Q: The target is a four helix bundle protein from candidate phyla bacteria, possibly a single domain of it: MQFLNGFRKLIVWQEAHKLTVQIYKETAGFPKTELYGITNQLRRASSSIGAQIAEGSRMKTAAHRSVYYERAYASAAEVDNFLQLSLDLKYFRHENYENVLSAVNRVSYLLHQLIESLEK

The starting binder is a nanobody: QVQLVESGGGSVQPGESLRLSCQASGRLSSFFLMAWYRQAPGKQRELVARILVRGDTHYGDSAWGRFTISRDNTRNTVYLQMTSLNVEDTAVYYCNGQKLDEANPSETLTYWGRGTQVTVSS

A model of the two together, with the target as the first chain:
Amino acid sequence: MQFLNGFRKLIVWQEAHKLTVQIYKETAGFPKTELYGITNQLRRASSSIGAQIAEGSRMKTAAHRSVYYERAYASAAEVDNFLQLSLDLKYFRHENYENVLSAVNRVSYLLHQLIESLEK
Amino acid sequence: QVQLVESGGGSVQPGESLRLSCQASGRLSSFFLMAWYRQAPGKQRELVARILVRGDTHYGDSAWGRFTISRDNTRNTVYLQMTSLNVEDTAVYYCNGQKLDEANPSETLTYWGRGTQVTVSS
């Protein structure tokens, strides 16, 4: 059993990391002309979620932590945006799009819960 | 037991408005996503609108610009305000809610209401 510490204990970080891995897998089949376009944008936006959570977890005050967690929440919205674009350009099968979007929505909810916990 | 109960369906003429309601038996905030779907005769069920816990929304193609989804956590109710209705909007409208599986947060528990009929005819 692996000992989790710091941000790795957070369920939202774990789910965000899984989402990022999934996005790397899904975008591997995108046209190579998109490598520095939508592929890059999806990979950057999704990996930013986990990165912002990790950074926020090192902050000393609830107010500072909240700033980073809100940035993570915003990055989830960027993923949603580029997923929609990817679907409309027919780079995603609809079934695969819905699965990834569901993961984005779960991560967004977990971030909401984490941010709310700082207000109490 | 989780229950979603729709209301507000009925018969209207083209161009009119209608507001659907979906009452949740528990706390609405426990659903990470609430949605309206519809199914017209002979067609597959399609997404009308989704709303997340913070109010972020997503609309299906048929609803864009005419329908508005909203939520009221104090009344545990999700609304679908429909305007400029036309005959193609005739369908059974279903409330849908999604929760995390507490035992496995990578999985989703999905709940459906029984539906409410909307009929648009001249």

Where do they meet?

A: On a helical face of the target. Binder CDR1 lies against target N105, R106 and Y109, CDR2 reaches target E70, Y73 and H112, and CDR3 touches target I11, E15, K18 and R106. Numbering is sequential along each chain and follows no antibody scheme. Every structure and binding outcome here is computed, not measured. Each step alters the parent, meaning the best design so far.

Q: Binder R54 forms a salt bridge with target E70, rests against Y73 and H112, and hydrogen-bonds to H112. Binder L100 touches target R106, Y109 and L110. Should R54W/L100W be avoided?

A: Yes, predicted binding drops sharply. W54 meets target Y73, N105, S108 and Y109 but cannot replace the salt bridge, and W100 loses L110. The binder shifts, and its S29 and F32 lose contacts too. Lost charge and added bulk may both contribute.

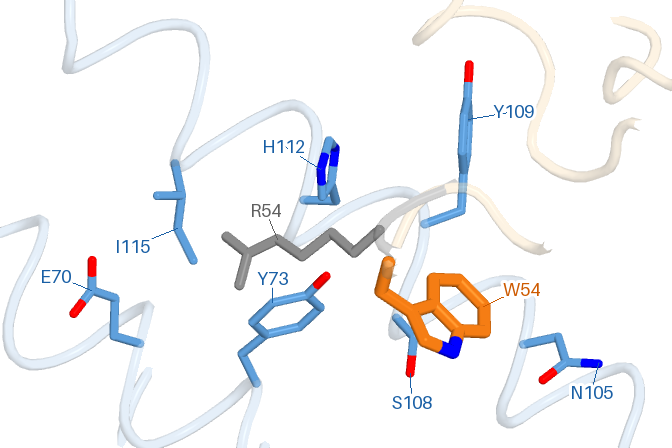
R54W beside target E70, Y73, Y109 and H112, with the old side chain gray, the new one orange and target residues blue. Only one of the repeated predictions is pictured each time, with dashes for its possible hydrogen bonds; a bond that most other predictions lack is treated as absent in the text.

Q: Binder F32 covers target N105, R106 and Y109, binder L33 grazes N105, and binder T108 hydrogen-bonds to R106. How does F32L/L33I/T108N compare with the parent in affinity?

A: It is predicted to match closely, so the parent stays. L32 lets go of N105 while I33 settles against it. N108 touches R106 without the hydrogen bond, and binder H58 gains one to target D80. The gains and losses may cancel.

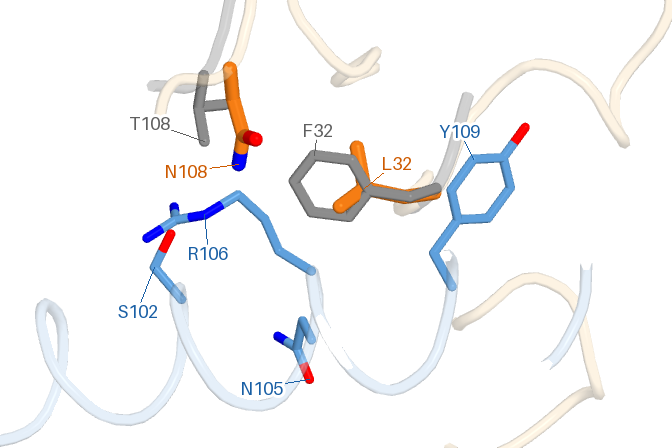
F32L and T108N with target S102, N105, R106 and Y109.

Q: Binder D56 hydrogen-bonds to target Y73. Binder S106 hydrogen-bonds to target E15 and K18, and through its backbone to R106. Does D56S/S106L weaken or strengthen binding?

A: It greatly weakens predicted binding. No reliable pose emerges, so the new contacts are unknown. Leucine has no hydroxyl to offer the charged E15 and K18, a plausible cause, though D56S may contribute.

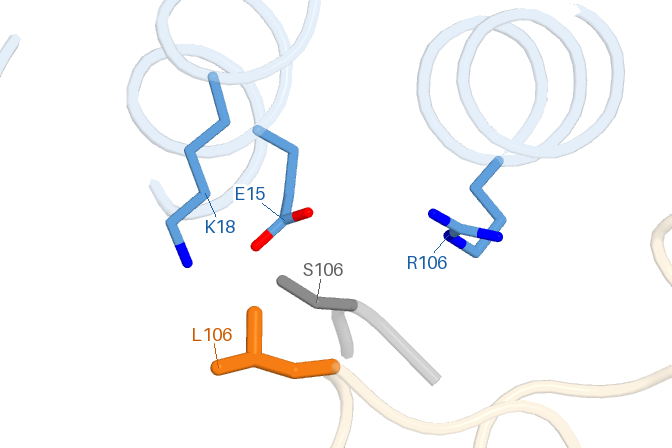
S106L, laid onto the parent's pose, with target E15, K18 and R106.

Q: Binder R50 forms a salt bridge with target E98, and D56 has its bond to Y73. How does R50H/D56T affect the thermodynamic favourability of binding?

A: It is essentially unaffected in the prediction, and the parent stays. H50 only grazes target L101 and N105, T56 only grazes D80, and binder T108 loses its bond to R106. The original links to E98 and Y73 therefore look dispensable.

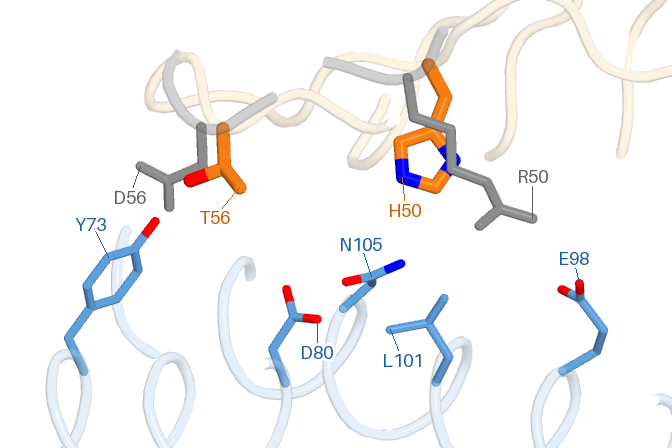
R50H and D56T with target Y73, D80, E98, L101 and N105.

Q: Binder L100 lies against target R106, Y109 and L110, and binder T108 bonds to R106. Should L100V/T108Q be avoided?

A: No, it boosts predicted binding and becomes the parent. The smaller V100 keeps R106 and Y109 but gives up L110, while Q108 hydrogen-bonds to both target S102 and R106. The extra bond or valine's compact shape could be responsible; this step cannot separate them.

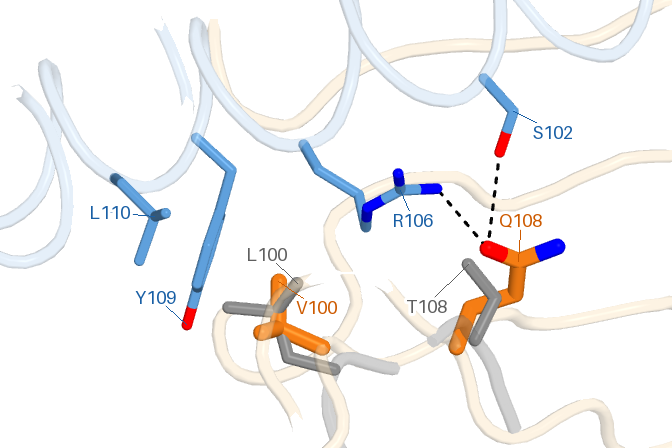
L100V and T108Q with target S102, R106, Y109 and L110.

Q: Binder F31 brushes target Y109, and binder L52 sits against target N105. How does F31H/L52Y compare with the new parent?

A: Its predicted affinity falls far short, and no dependable pose is found. Tyrosine may be too large for the space beside N105, but an effect of H31 cannot be excluded.

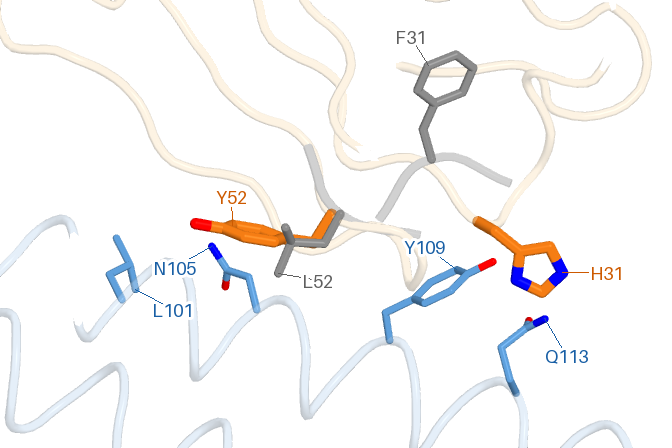
L52Y and F31H, laid onto the parent's pose, with target L101, N105, Y109 and Q113.

Q: Binder R54 pairs with target E70, and binder S106 bonds to target E15, K18 and R106. Does R54I/S106K weaken or strengthen binding?

A: Modelled binding weakens greatly, with no trustworthy pose to inspect. Isoleucine cannot form a salt bridge, and lysine would put a long, positive side chain near K18. Either could explain the loss.

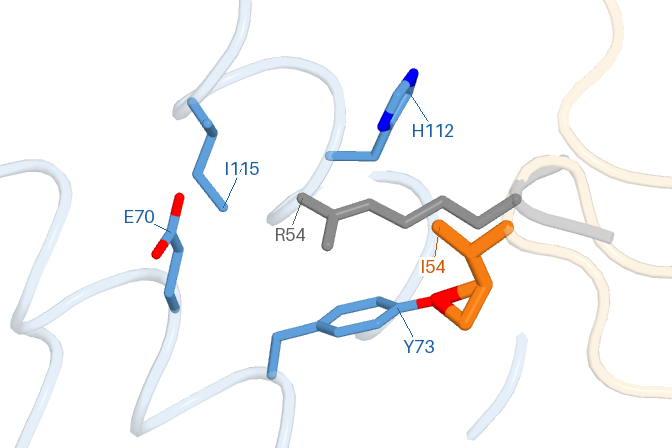
R54I with target E70, Y73, H112 and I115.

Q: Binder F32 contacts target N105, R106 and Y109, binder E107 skims R106, and binder Q108 bonds to S102 and R106. What does F32M/E107N/Q108T do to the favourability of binding?

A: It goes up in the prediction, and this variant becomes the parent. M32 keeps all three contacts, N107 still skims R106, and the restored T108 holds both hydrogen bonds, so reaching S102 does not require glutamine. Binder L33 now rests on N105, while L52 loses that contact. Flexible methionine may fit better than a rigid ring, though the contacts single out no substitution.

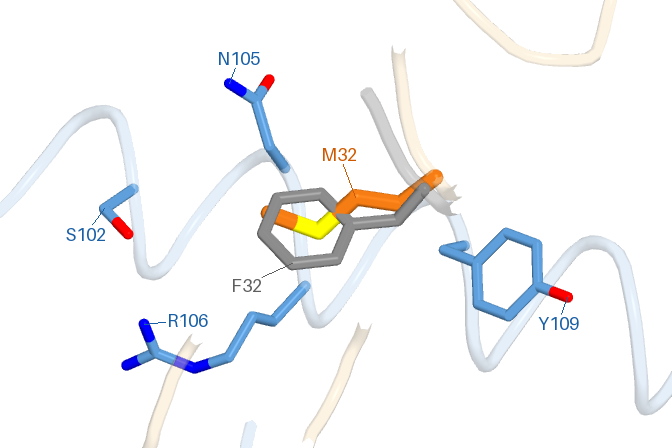
F32M with target S102, N105, R106 and Y109.

Q: In this parent, binder L33 leans on target N105, and binder H58 only grazes target Q84. Should L33H/H58T be avoided?

A: Yes, expected binding drops steeply. H33 hardly reaches N105, T58 has no consistent contact, and binder S29 loses its backbone hydrogen bond to target Y109. A polar ring at 33 may unsettle CDR1, although T58 could share the blame.

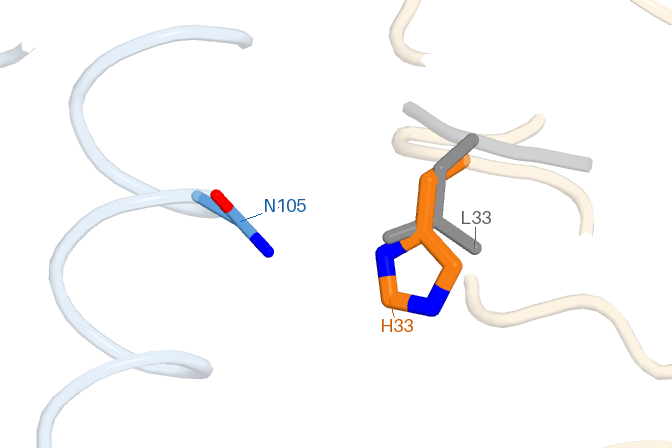
L33H beside target N105.

Q: Binder F31 brushes target Y109, and binder V100 touches R106 and Y109. Binder P105 sits on target I11 and E15, with a backbone bond to R106. How does F31L/V100M/P105Y compare with the parent?

A: It falls short in predicted affinity. L31 stays peripheral, M100 trades Y109 for L110, and Y105 keeps proline's contacts. Elsewhere, binder M32 loses N105 and R54 loses its bond to H112. Larger side chains, or the loss of proline's rigidity, may change how the loops sit.

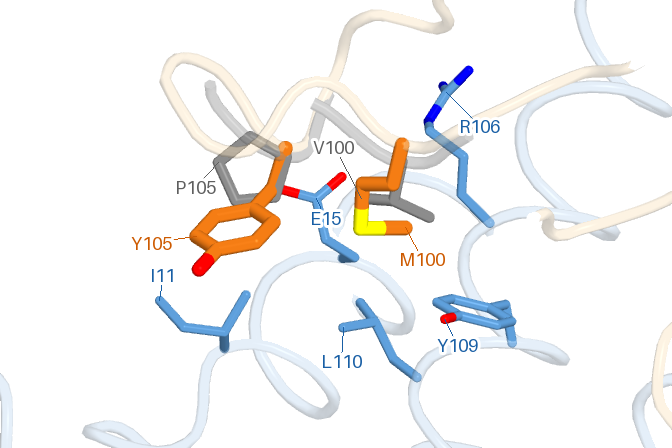
P105Y and V100M with target I11, E15, R106, Y109 and L110.

Q: Binder F31 skims target Y109, binder R54 engages E70, Y73 and H112, and binder T108 bonds to S102 and R106. Does F31W/R54H/T108P weaken or strengthen binding?

A: It weakens predicted binding greatly. W31 still only skims Y109. H54 touches and hydrogen-bonds to Y73 but loses E70 and H112, and P108, lacking both a hydroxyl and a backbone NH, loses both bonds. Packing around N105 and R106 rearranges, and binder D56 nears the like-charged target D80. The lost polar links probably matter most.

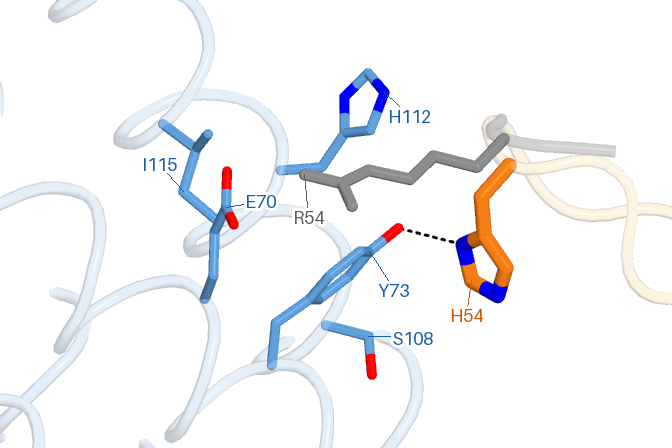
R54H with target E70, Y73, S108 and H112.

Q: With binder R54 on target E70, Y73 and H112, and binder V100 on R106 and Y109, how does R54H/V100E affect the favourability of binding?

A: The computed favourability goes far down, and the pose is uncertain. Histidine is shorter than arginine and mostly neutral, so it probably misses E70. Glutamate might seem a partner for R106, but burying its charge beside Y109 could be costly.

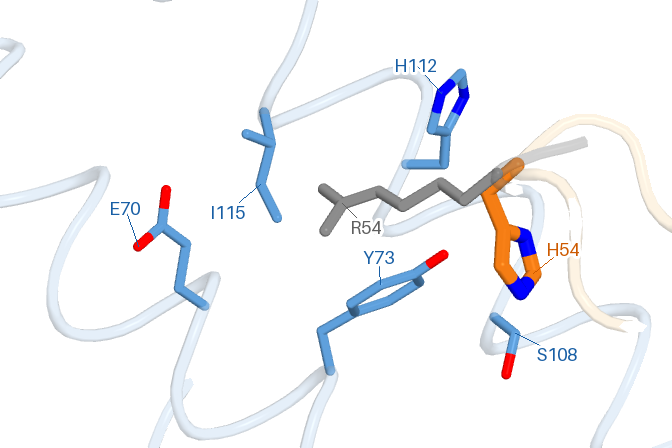
R54H among target E70, Y73, H112 and I115.

Q: Binder R50 now only grazes target L101, and binder N107 grazes target R106. Should R50I/N107T be avoided?

A: Yes, predicted binding drops. I50 makes no lasting contact, and T107 grazes R106 as before. The contacts do not explain this result.

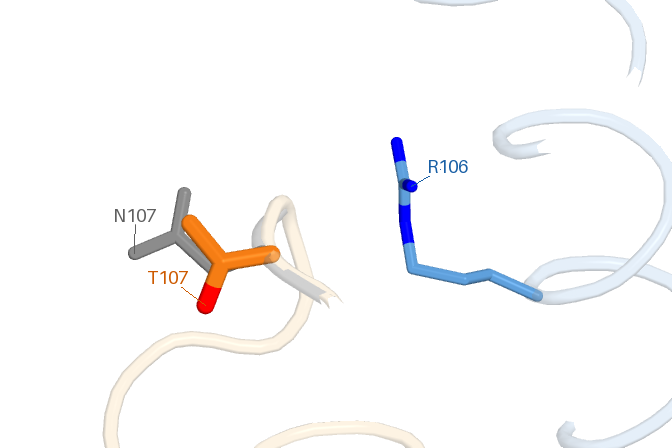
N107T beside target R106.

Q: Binder S29 bonds through its backbone to target Y109, which binder F31 brushes, and R54 holds E70, Y73 and H112. How does S29A/F31Y/R54D compare with the parent?

A: It falls short in expected affinity. A29 keeps the backbone bond, Y31 remains marginal, and D54 hydrogen-bonds only to Y73. Losing E70 and H112 is the likely cost. Yet the drop is smaller than in earlier steps that replace R54, despite the reversed charge, so charge at this position cannot be the whole story.

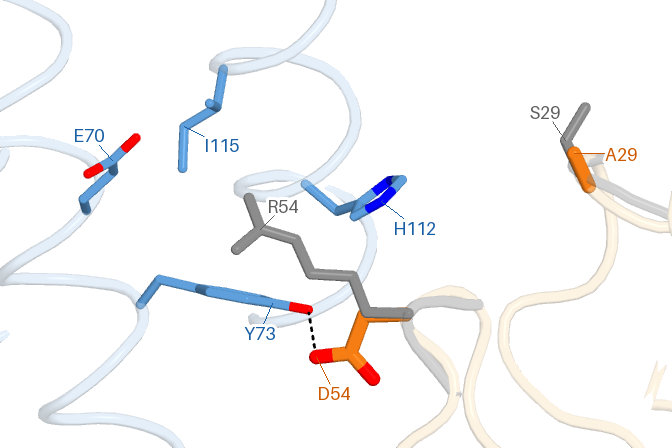
R54D and S29A with target E70, Y73, H112 and I115.

Q: Binder F31 skims target Y109, R54 has those same three partners, and binder S106 bonds to target E15, K18 and R106. Does F31I/R54L/S106R weaken or strengthen binding?

A: Predicted binding is much weaker. I31 has no stable contact, and L54 lies on Y73 and H112 without polar links. The binder's new arginine at 106 exchanges serine's bonds for one to target Q14 and sits near the positive K18. Binder R50 regains its salt bridge and L52 its contact with N105, but S29, V53 and V100 each lose a contact. Repulsion probably compounds the missing bonds.

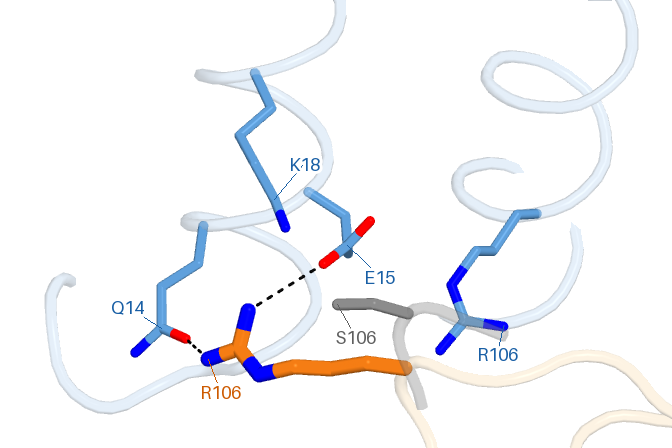
S106R, with the parent laid onto the new pose, near target Q14, E15, K18 and R106.

Q: Which design comes out best overall?

A: The one carrying F32M/L100V/E107N, with position 108 back at threonine: QVQLVESGGGSVQPGESLRLSCQASGRLSSFMLMAWYRQAPGKQRELVARILVRGDTHYGDSAWGRFTISRDNTRNTVYLQMTSLNVEDTAVYYCNGQKVDEANPSNTLTYWGRGTQVTVSS

It is predicted to bind far better than the starting design, and its interface is modelled with confidence.

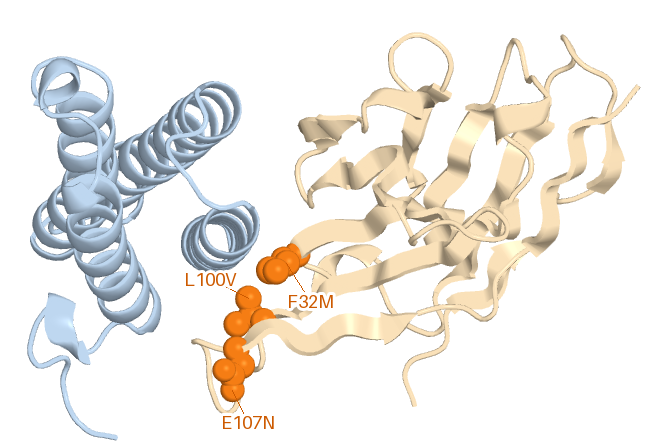
The final complex, with the target pale blue, the binder pale orange and the side chains of F32M, L100V and E107N as orange spheres.

Q: What does this target want from a binder?

A: The predictions favor two polar anchors: binder R54, long and positive, reaching target E70, Y73 and H112, and binder S106, a small hydroxyl residue, bonding to target E15 and K18. Every step replacing either fares worse, though always alongside other substitutions.

Across target N105, R106 and Y109, they favor moderately sized hydrophobic side chains, namely binder M32, L33, V53 and V100, with a backbone bond from S29 to Y109. Binder P105 covers target I11 and E15, and a hydrogen-bonding threonine or glutamine at binder 108 suits target S102 and R106.

The predictions argue against bulky residues at binder 52, 100 and 106, negative charge at 100, positive charge near target K18, histidine at 33 and proline at 108. Each of these cautions is inferred from substitutions made in combination.